User: Which surface of this cupin from Alphaproteobacteria does the nanobody cover?

Target: MKFKITRAKENKFESGLRGFFSYKNLGIEEATSGDFGANVIKAIEGKHANGEWHYHKLKFQMVFILKGSVEFEYKGEGTFTLNEGDVVYQPPEIHHREIKHSDDLELIEITSPAEFETISLSKNN

Starting nanobody: QVQLVESGGALVQPGGSLRLSCAASGFTFEEVSMRWYRQAPGKEREWVAGMRSSGSYKSYEDSVKGRFTISRDDARNTVYLQMNSLKPEDTAVYYCNVRLYDSYWGQGTQVTVSS

Predicted complex (target, then binder):
């Protein structure tokens, strides 16, 4: 693991799906050789995910809402709207989906490991 | 649909070289960072190398620095890993990876370095 400063003026959002979100990598994957990841995630105005049920194969995931709002549904827990300043800890492999989000949504996601498998659960019966 | 397909894995002797390829589709390849990870038997996946979108910034895990080179061909939607001076500890399944909304992974390609 190495000391690292990621400078905002040299960092950019990436969006490869032309869809719902853009991502700004905060340099933690490089600094920790993949042990931890951190991204700012920003909604693309006018675009909305049709959230499918899924879970992540990871050890740690935290989401901190910087701006706007998002509604998540968690199996066994219920449906919640998260607003600016709210934090959710998502336990390993918790089944969840996004219901909706505001056009101005911004959040920080912190994970361990930095990249992980996501398993879709939405299937036609 | 996002797809990543790795190829080029083989059995090689220590000191040998291989070039891995990852063909990508289902997203705007030139706008995103690409990564290589590897997983040895009984271990968790570990990050090996990364390359920023369209830029020249490349990064490597310390144990492969100077031996491995990541590169990309945006016209062919392909990322490469040139692996030189291979060691037995480089034996693993190698995966390419992209972060879009979620992480996406290929099926992996087996690299075996054995004397």
């Amino acid at each position: 693991m190495k000391f690292k400063i990621t400078r905002a003026k040299e960092n950019k959002f990436e969006s490869g799906l032309r869809g719902f979100f853009s991502y700004k990598n905060l340099g933690i994957e490089e600094a920790t050789s993949g042990d931890f990841g951190a991204n700012v995630i920003k909604a693309i105005e006018g675009k909305h995910a049709n959230g499918e049920w899924h879970y992540h194969k990871l050890k740690f995931q935290m989401v901190f809402i910087l701006k706007g709002s998002v509604e998540f549904e968690y199996k066994g827990e219920g449906t919640f709207t998260l607003n600016e300043g709210d934090v959710v800890y998502q336990p390993p492999e918790i089944h969840h989906r996004e219901i909706k989000h505001s056009d101005d949504l911004e959040l920080i996601e912190i994970t361990s490991p930095a990249e992980f498998e996501t398993i879709s659960l939405s299937k036609n019966n | 649909q996002v797809q990543l397909v790795e190829s080029g894995g083989a059995l090689v002797q220590p000191g040998g070289s291989l070039r891995l390829s990852c063909a990508a589709s289902g997203f705007t390849f030139e706008e995103v960072s690409m990564r290589w990870y590897r997983q040895a038997p009984g271990k968790e996946r570990e990050w090996v190398a990364g390359m920023r979108s369209s830029g020249s910034y490349k990064s490597y895990e310390d144990s492969v620095k100077g031996r491995f080179t990541i590169s990309r061909d945006d016209a062919r939607n392909t990322v490469y890993l040139q692996m030189n001076s291979l060691k037995p500890e480089d034996t693993a399944v190698y995966y390419c990876n992209v972060r879009l909304y979620d992480s996406y992974w290929g099926q992996g390609t087996q690299v075996t370095v054995s004397s």

Reply: It covers a largely acidic surface, including the target's loop around E14 and G16, the strand bearing Y23, a helix with E29 and E30, and the stretch from E115 to T118. Both chains are numbered sequentially, without an antibody scheme. Structures and outcomes alike are computed, reflecting how a model rates the interface, and nothing is measured. Each round mutates the template, the best nanobody so far.

User: What does R52S in CDR2 do?

Reply: The modelled interaction gets much weaker. R52 only grazes target N11 and N25, yet with serine the model finds no reliable pose. Those contacts don't explain the loss, though the positive charge may suit the acidic surroundings.

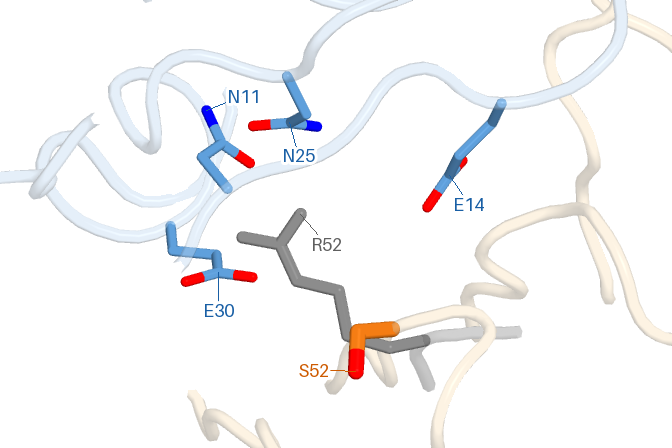
R52S near target N11, E14, N25 and E30, with the old side chain gray, the new one orange and target residues blue. Here and below, any dashes link polar atoms that lie close in one sampled model; the text follows the consensus of the predictions, so the two can differ.

User: How about S33A in CDR1 with N97H in CDR3?

Reply: The pair is predicted to be highly deleterious. In the template, S33 hydrogen-bonds to target E14 and N97 rests against target E115. Alanine lacks the hydroxyl and histidine is bulkier, so either could be responsible, but the variant's placement is too uncertain to tell.

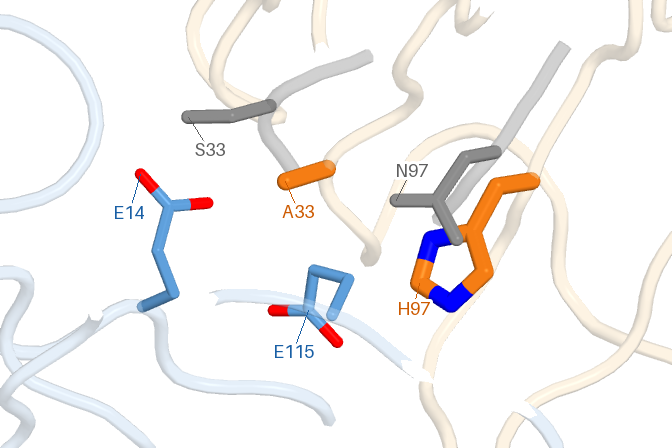
S33A and N97H with target E14 and E115.

User: And Y101L in CDR3?

Reply: It is predicted to be neutral, so the template stays. Like tyrosine, leucine lies against target F21 and hydrogen-bonds through its backbone to target Y23. The aromatic ring appears dispensable.

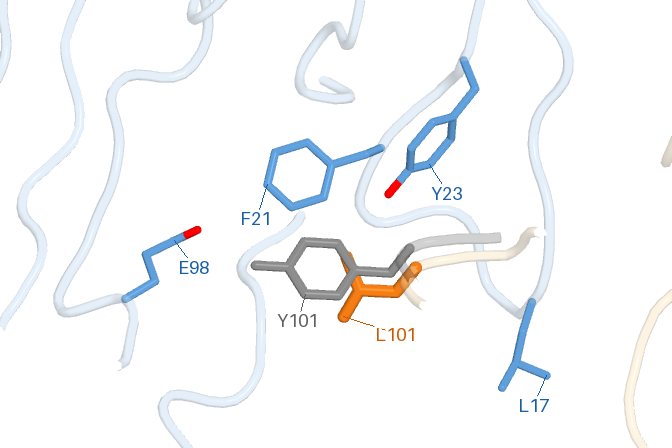
Y101L beside target L17, F21, Y23 and E98.

User: What happens with L100I and Y101K, both in CDR3?

Reply: Predicted binding is weaker. L100 sits against target G16 and L17, and both original residues make backbone hydrogen bonds to target Y23. Branching near the backbone or the added charge might disturb this loop, although no dependable pose shows it.

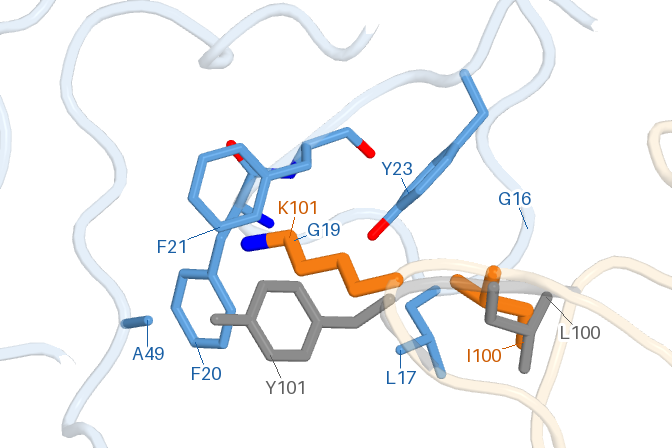
L100I and Y101K overlaid on the template's pose, near target G16, L17, F21 and Y23.

User: What about S59K in CDR2 with N97G?

Reply: Together they are predicted to be very damaging. S59 nestles against target E30, as N97 does against target E115. Lysine needs more room and glycine leaves a gap, but without a settled pose neither can be singled out.

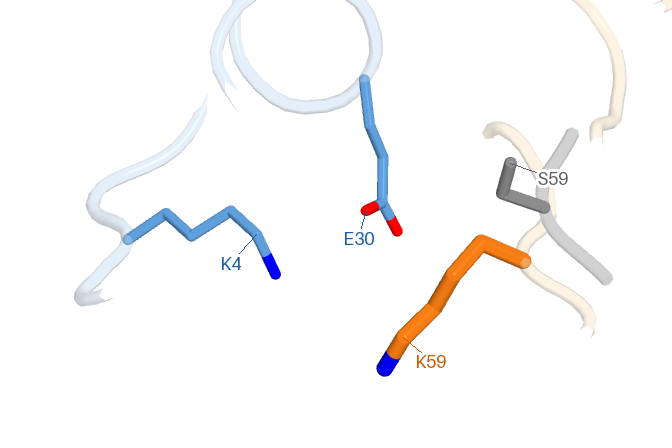
S59K near target K4 and E30.

User: How do E31I and R35I in CDR1 fare?

Reply: The modelled interaction weakens sharply, and the docking becomes uncertain. E31 only brushes target E14 and S15, whereas R35 forms salt bridges with target E29 and E115. Isoleucine cannot pair with those acids, making R35I the likelier cause, though it isn't tested alone.

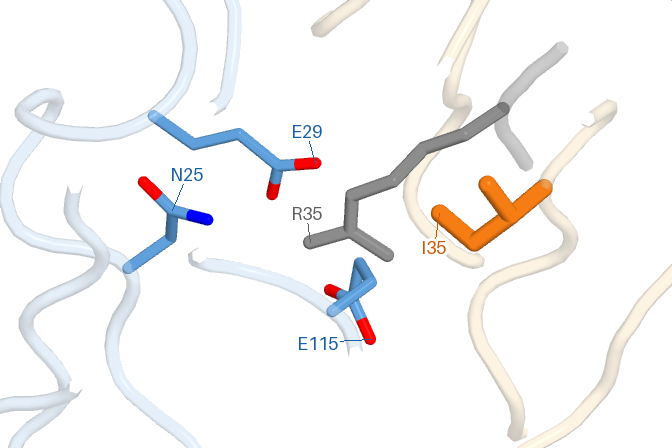
R35I with target N25, E29 and E115.

User: What comes of T28I in CDR1 with R52D?

Reply: Predicted binding is far weaker, with no trustworthy pose. T28 lies on target G16 and hydrogen-bonds to it through both backbone and side chain. Isoleucine lacks the hydroxyl, while aspartate reverses the charge at binder position 52 near target acids. Either might matter.

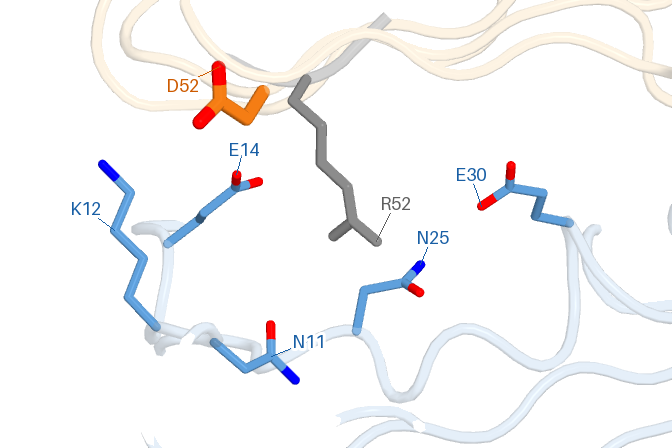
R52D among target N11, K12, E14, N25 and E30.

User: And T28I with R52K?

Reply: This pair is predicted to be highly advantageous and becomes the template. I28 gives up the hydroxyl's bond but keeps the backbone bond to target G16, and now also leans on target R18. K52 lightly touches target E10 and N11. Elsewhere, binder W47 gains a backbone hydrogen bond with target S33, and binder D102 bonds to target T118.

Only position 52 differs from the previous round, which supports a preference for positive charge there. How the two mutations share the gain is unresolved.

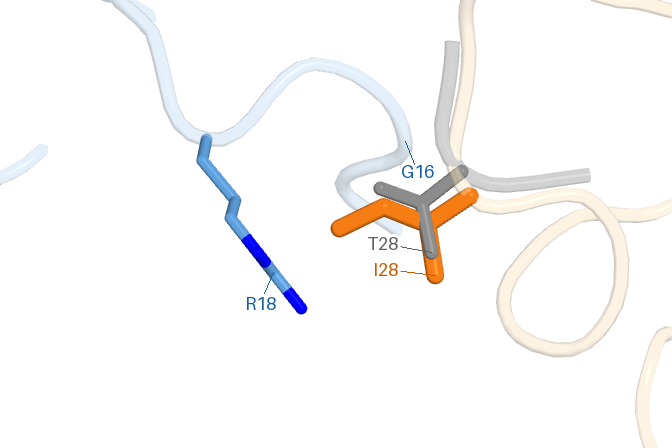
T28I against target G16 and R18.

User: What does N97K do by itself?

Reply: It is predicted to be severely deleterious. N97 rests against target E115, so a salt bridge might seem possible, yet the model cannot place the variant reliably. Lysine may crowd a site where binder R35 and R99 already pair with that acid.

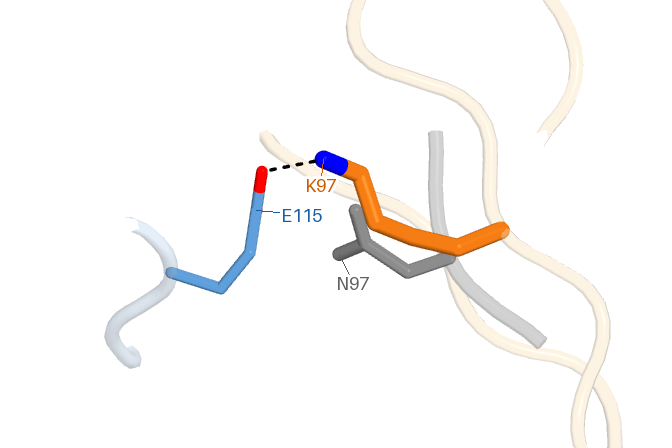
N97K beside target E115.

User: How about R35K with D102Q in CDR3?

Reply: The modelled interaction gets stronger, and both mutations are carried forward. K35 keeps the salt bridges to target E29 and E115, though it no longer presses against E115. Q102 still touches target T118 but loses aspartate's hydrogen bond, while binder S103 gains one to the backbone of target F116. The loop may settle better, but neither mutation can take the credit alone.

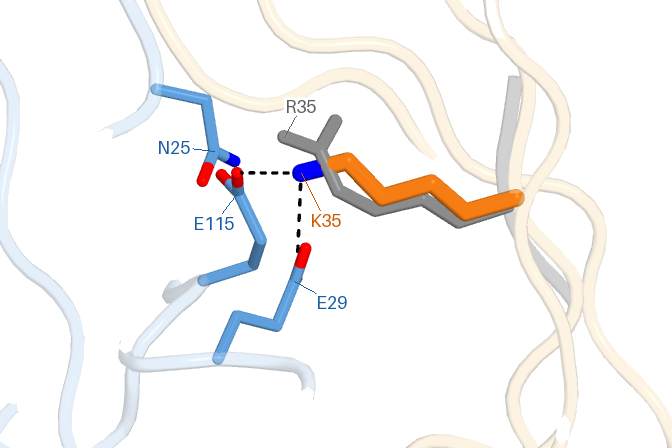
R35K with target N25, E29 and E115.

User: What is the effect of L100F?

Reply: Predicted binding becomes much weaker. Leucine fits against target G16 and L17, while the phenylalanine variant has no convincing pose. Both residues are hydrophobic, so shape probably matters here.

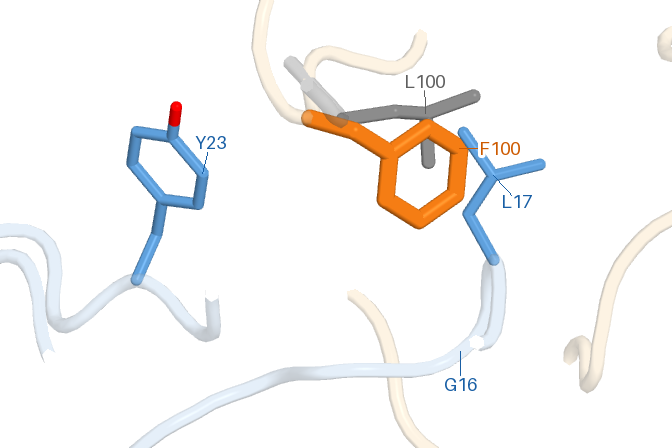
L100F near target G16, L17 and Y23.

User: And S33G with K35R?

Reply: The combination is predicted to be very damaging. G33 keeps the backbone bond to target E14 but loses the side-chain bond. R35 makes both salt bridges and touches target E115 again, while binder S103 loses its bond to target F116. Since arginine served in earlier templates, the missing hydroxyl is a plausible cause, though the reversal may contribute.

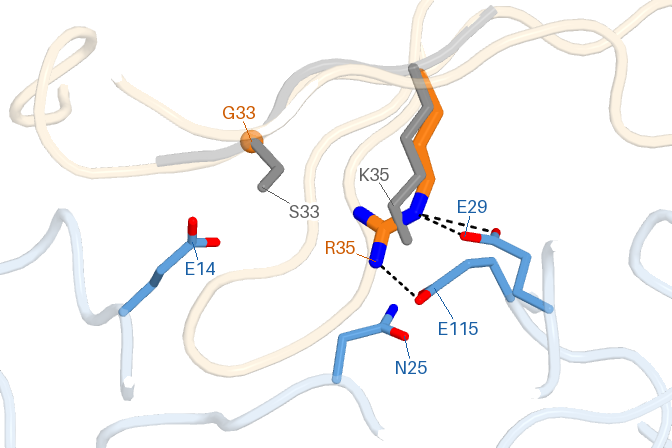
S33G and K35R with target E14, N25, E29 and E115.

User: What follows from I28G with L100I?

Reply: The modelled interaction gets far weaker. G28 hardly reaches target G16, losing the backbone bond and the contact with target R18. I100 holds target L17 but not G16, and binder S103 stops packing against target E115. Both mutations seem to loosen the grip on the same target loop.

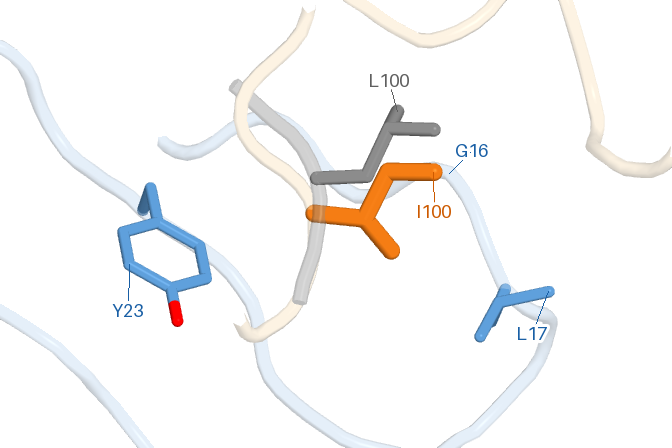
L100I beside target G16, L17 and Y23.

User: How does G26T in CDR1 fare with Y101H?

Reply: Predicted binding is substantially weaker, and the pose is unresolved. G26 only skims target L17, while Y101 now rests on target F20 and F21 and keeps its backbone bond to Y23. Because leucine could replace that tyrosine, losing glycine's flexibility is a candidate cause, but histidine isn't cleared.

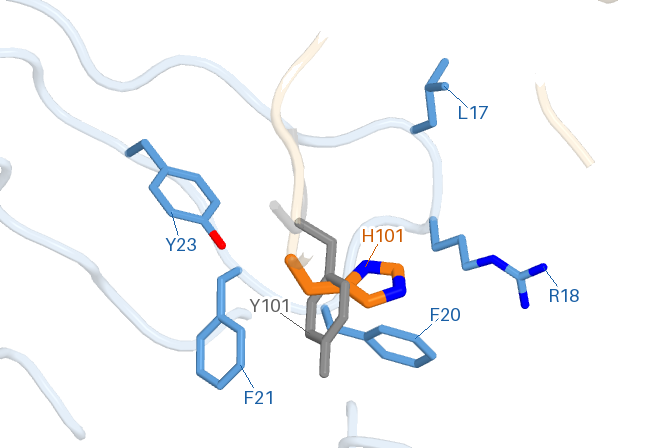
Y101H near target L17, R18, F20, F21 and Y23.

User: What about F27R and S33N in CDR1?

Reply: They are predicted to be strongly deleterious, leaving no credible pose. F27 makes little contact with target G16 and L17 and may instead support its own loop. Asparagine may be too large to reproduce serine's bonds to target E14. The two effects can't be separated.

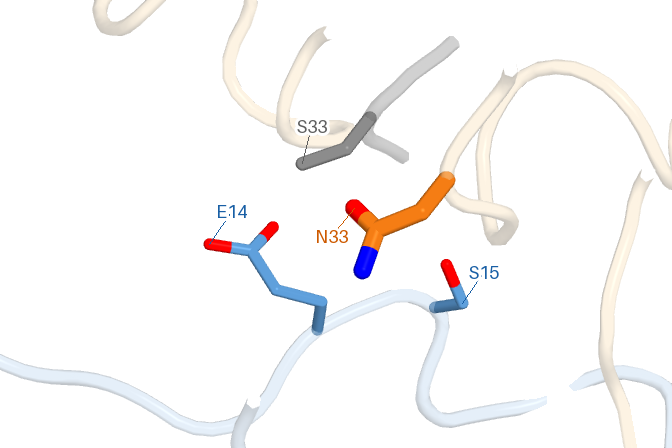
S33N with target E14 and S15.

User: And G26A with L100D?

Reply: The modelled interaction is much weaker. A26 has no lasting target contact. D100 still touches target G16 and L17, and adds contact with R18, including a hydrogen bond to its backbone. However, binder I28 loses its hold on target G16 and R18, so the new bond may come at the expense of CDR1's fit.

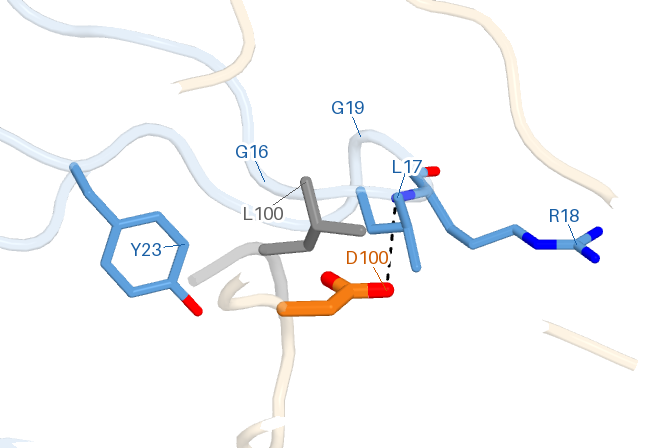
L100D among target G16, L17, R18, G19 and Y23.

User: What does Y101D do?

Reply: It is predicted to be beneficial and joins the template. Aspartate trades contact with target F20 and F21 for L17, keeping the backbone bond to target Y23, as leucine did. That bond seems to matter more than the ring, but the contacts don't fully explain the gain.

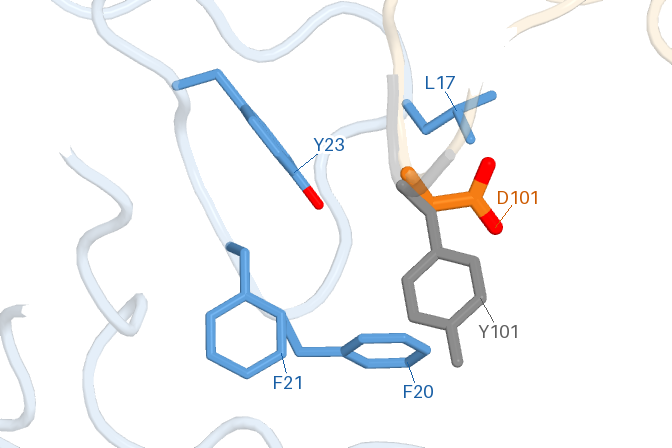
Y101D with target L17, F20, F21 and Y23.

User: What happens with E31T and K52N?

Reply: Predicted binding is far weaker, and the placement becomes unreliable. In the current template, E31 forms a salt bridge with target R18 and K52 hydrogen-bonds to target N11. Both mutations shorten a side chain and remove a charge. The result fits the pattern at binder position 52, though the lost salt bridge could also account for it.

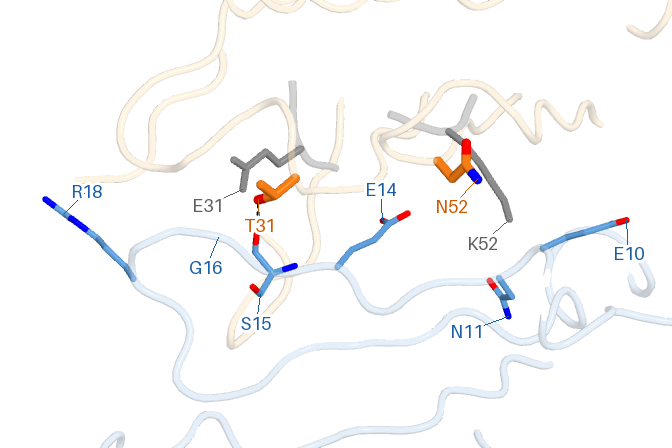
E31T and K52N near target E10, N11, E14 and R18.

User: And Y57L in CDR2 with R99S in CDR3?

Reply: The modelled interaction gets weaker. Y57 hydrogen-bonds to target K4 and E30, whereas leucine makes no stable contact. R99 lies against target Y23 and E115, forms salt bridges with E109 and E115, and bonds to the backbone of A114. Serine manages only a hydrogen bond to E115.

Binder R45 also loses its salt bridge to target E117, and binder D101 its bond to target Y23. New contacts from binder V32 to target E14 and binder Y37 to target G34 apparently don't compensate.

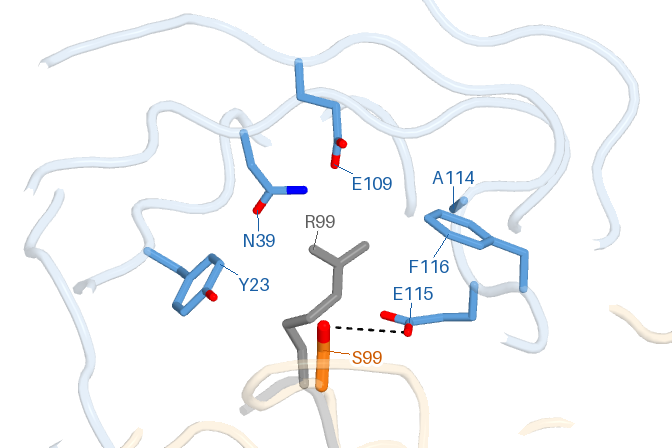
R99S with target Y23, N39, E109, A114, E115 and F116.

User: Which design comes out best overall?

Reply: The template carrying T28I, R35K, R52K, Y101D and D102Q. Its predicted binding is far stronger than the starting nanobody's, and the model is confident of its interface.

Final nanobody: QVQLVESGGALVQPGGSLRLSCAASGFIFEEVSMKWYRQAPGKEREWVAGMKSSGSYKSYEDSVKGRFTISRDDARNTVYLQMNSLKPEDTAVYYCNVRLDQSYWGQGTQVTVSS

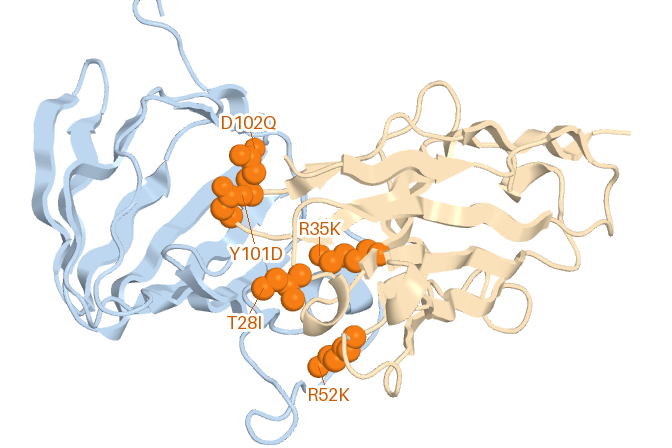
The final complex, with the target pale blue, the binder pale orange and side chains that differ from the start as orange spheres.

User: So what does this target want from a binder?

Reply: The predictions favor positive charges placed to meet its acids: binder K35 between target E29 and E115, binder R99 at target E109 and E115, and a long basic residue at binder position 52. Along the target's E14 to R18 loop, they favor binder I28 and L100 for packing, S33 for its small hydroxyl side chain, and E31 for a salt bridge. In CDR3, they favor aspartate at 101, with its backbone bonded to target Y23, and glutamine at 102 when paired with K35.

Binder Y57 adds hydrogen bonds, and the framework contributes through Y37, R45, W47, D62 and W105, although those framework positions are never varied.

The predictions argue against removing the charge at binder position 52, putting lysine at 97 or putting phenylalanine at 100. Other changes at 97 and 100, replacing G26 or S33, and losing the charge at 35 or 99 also look unfavorable, though that evidence comes from paired mutations.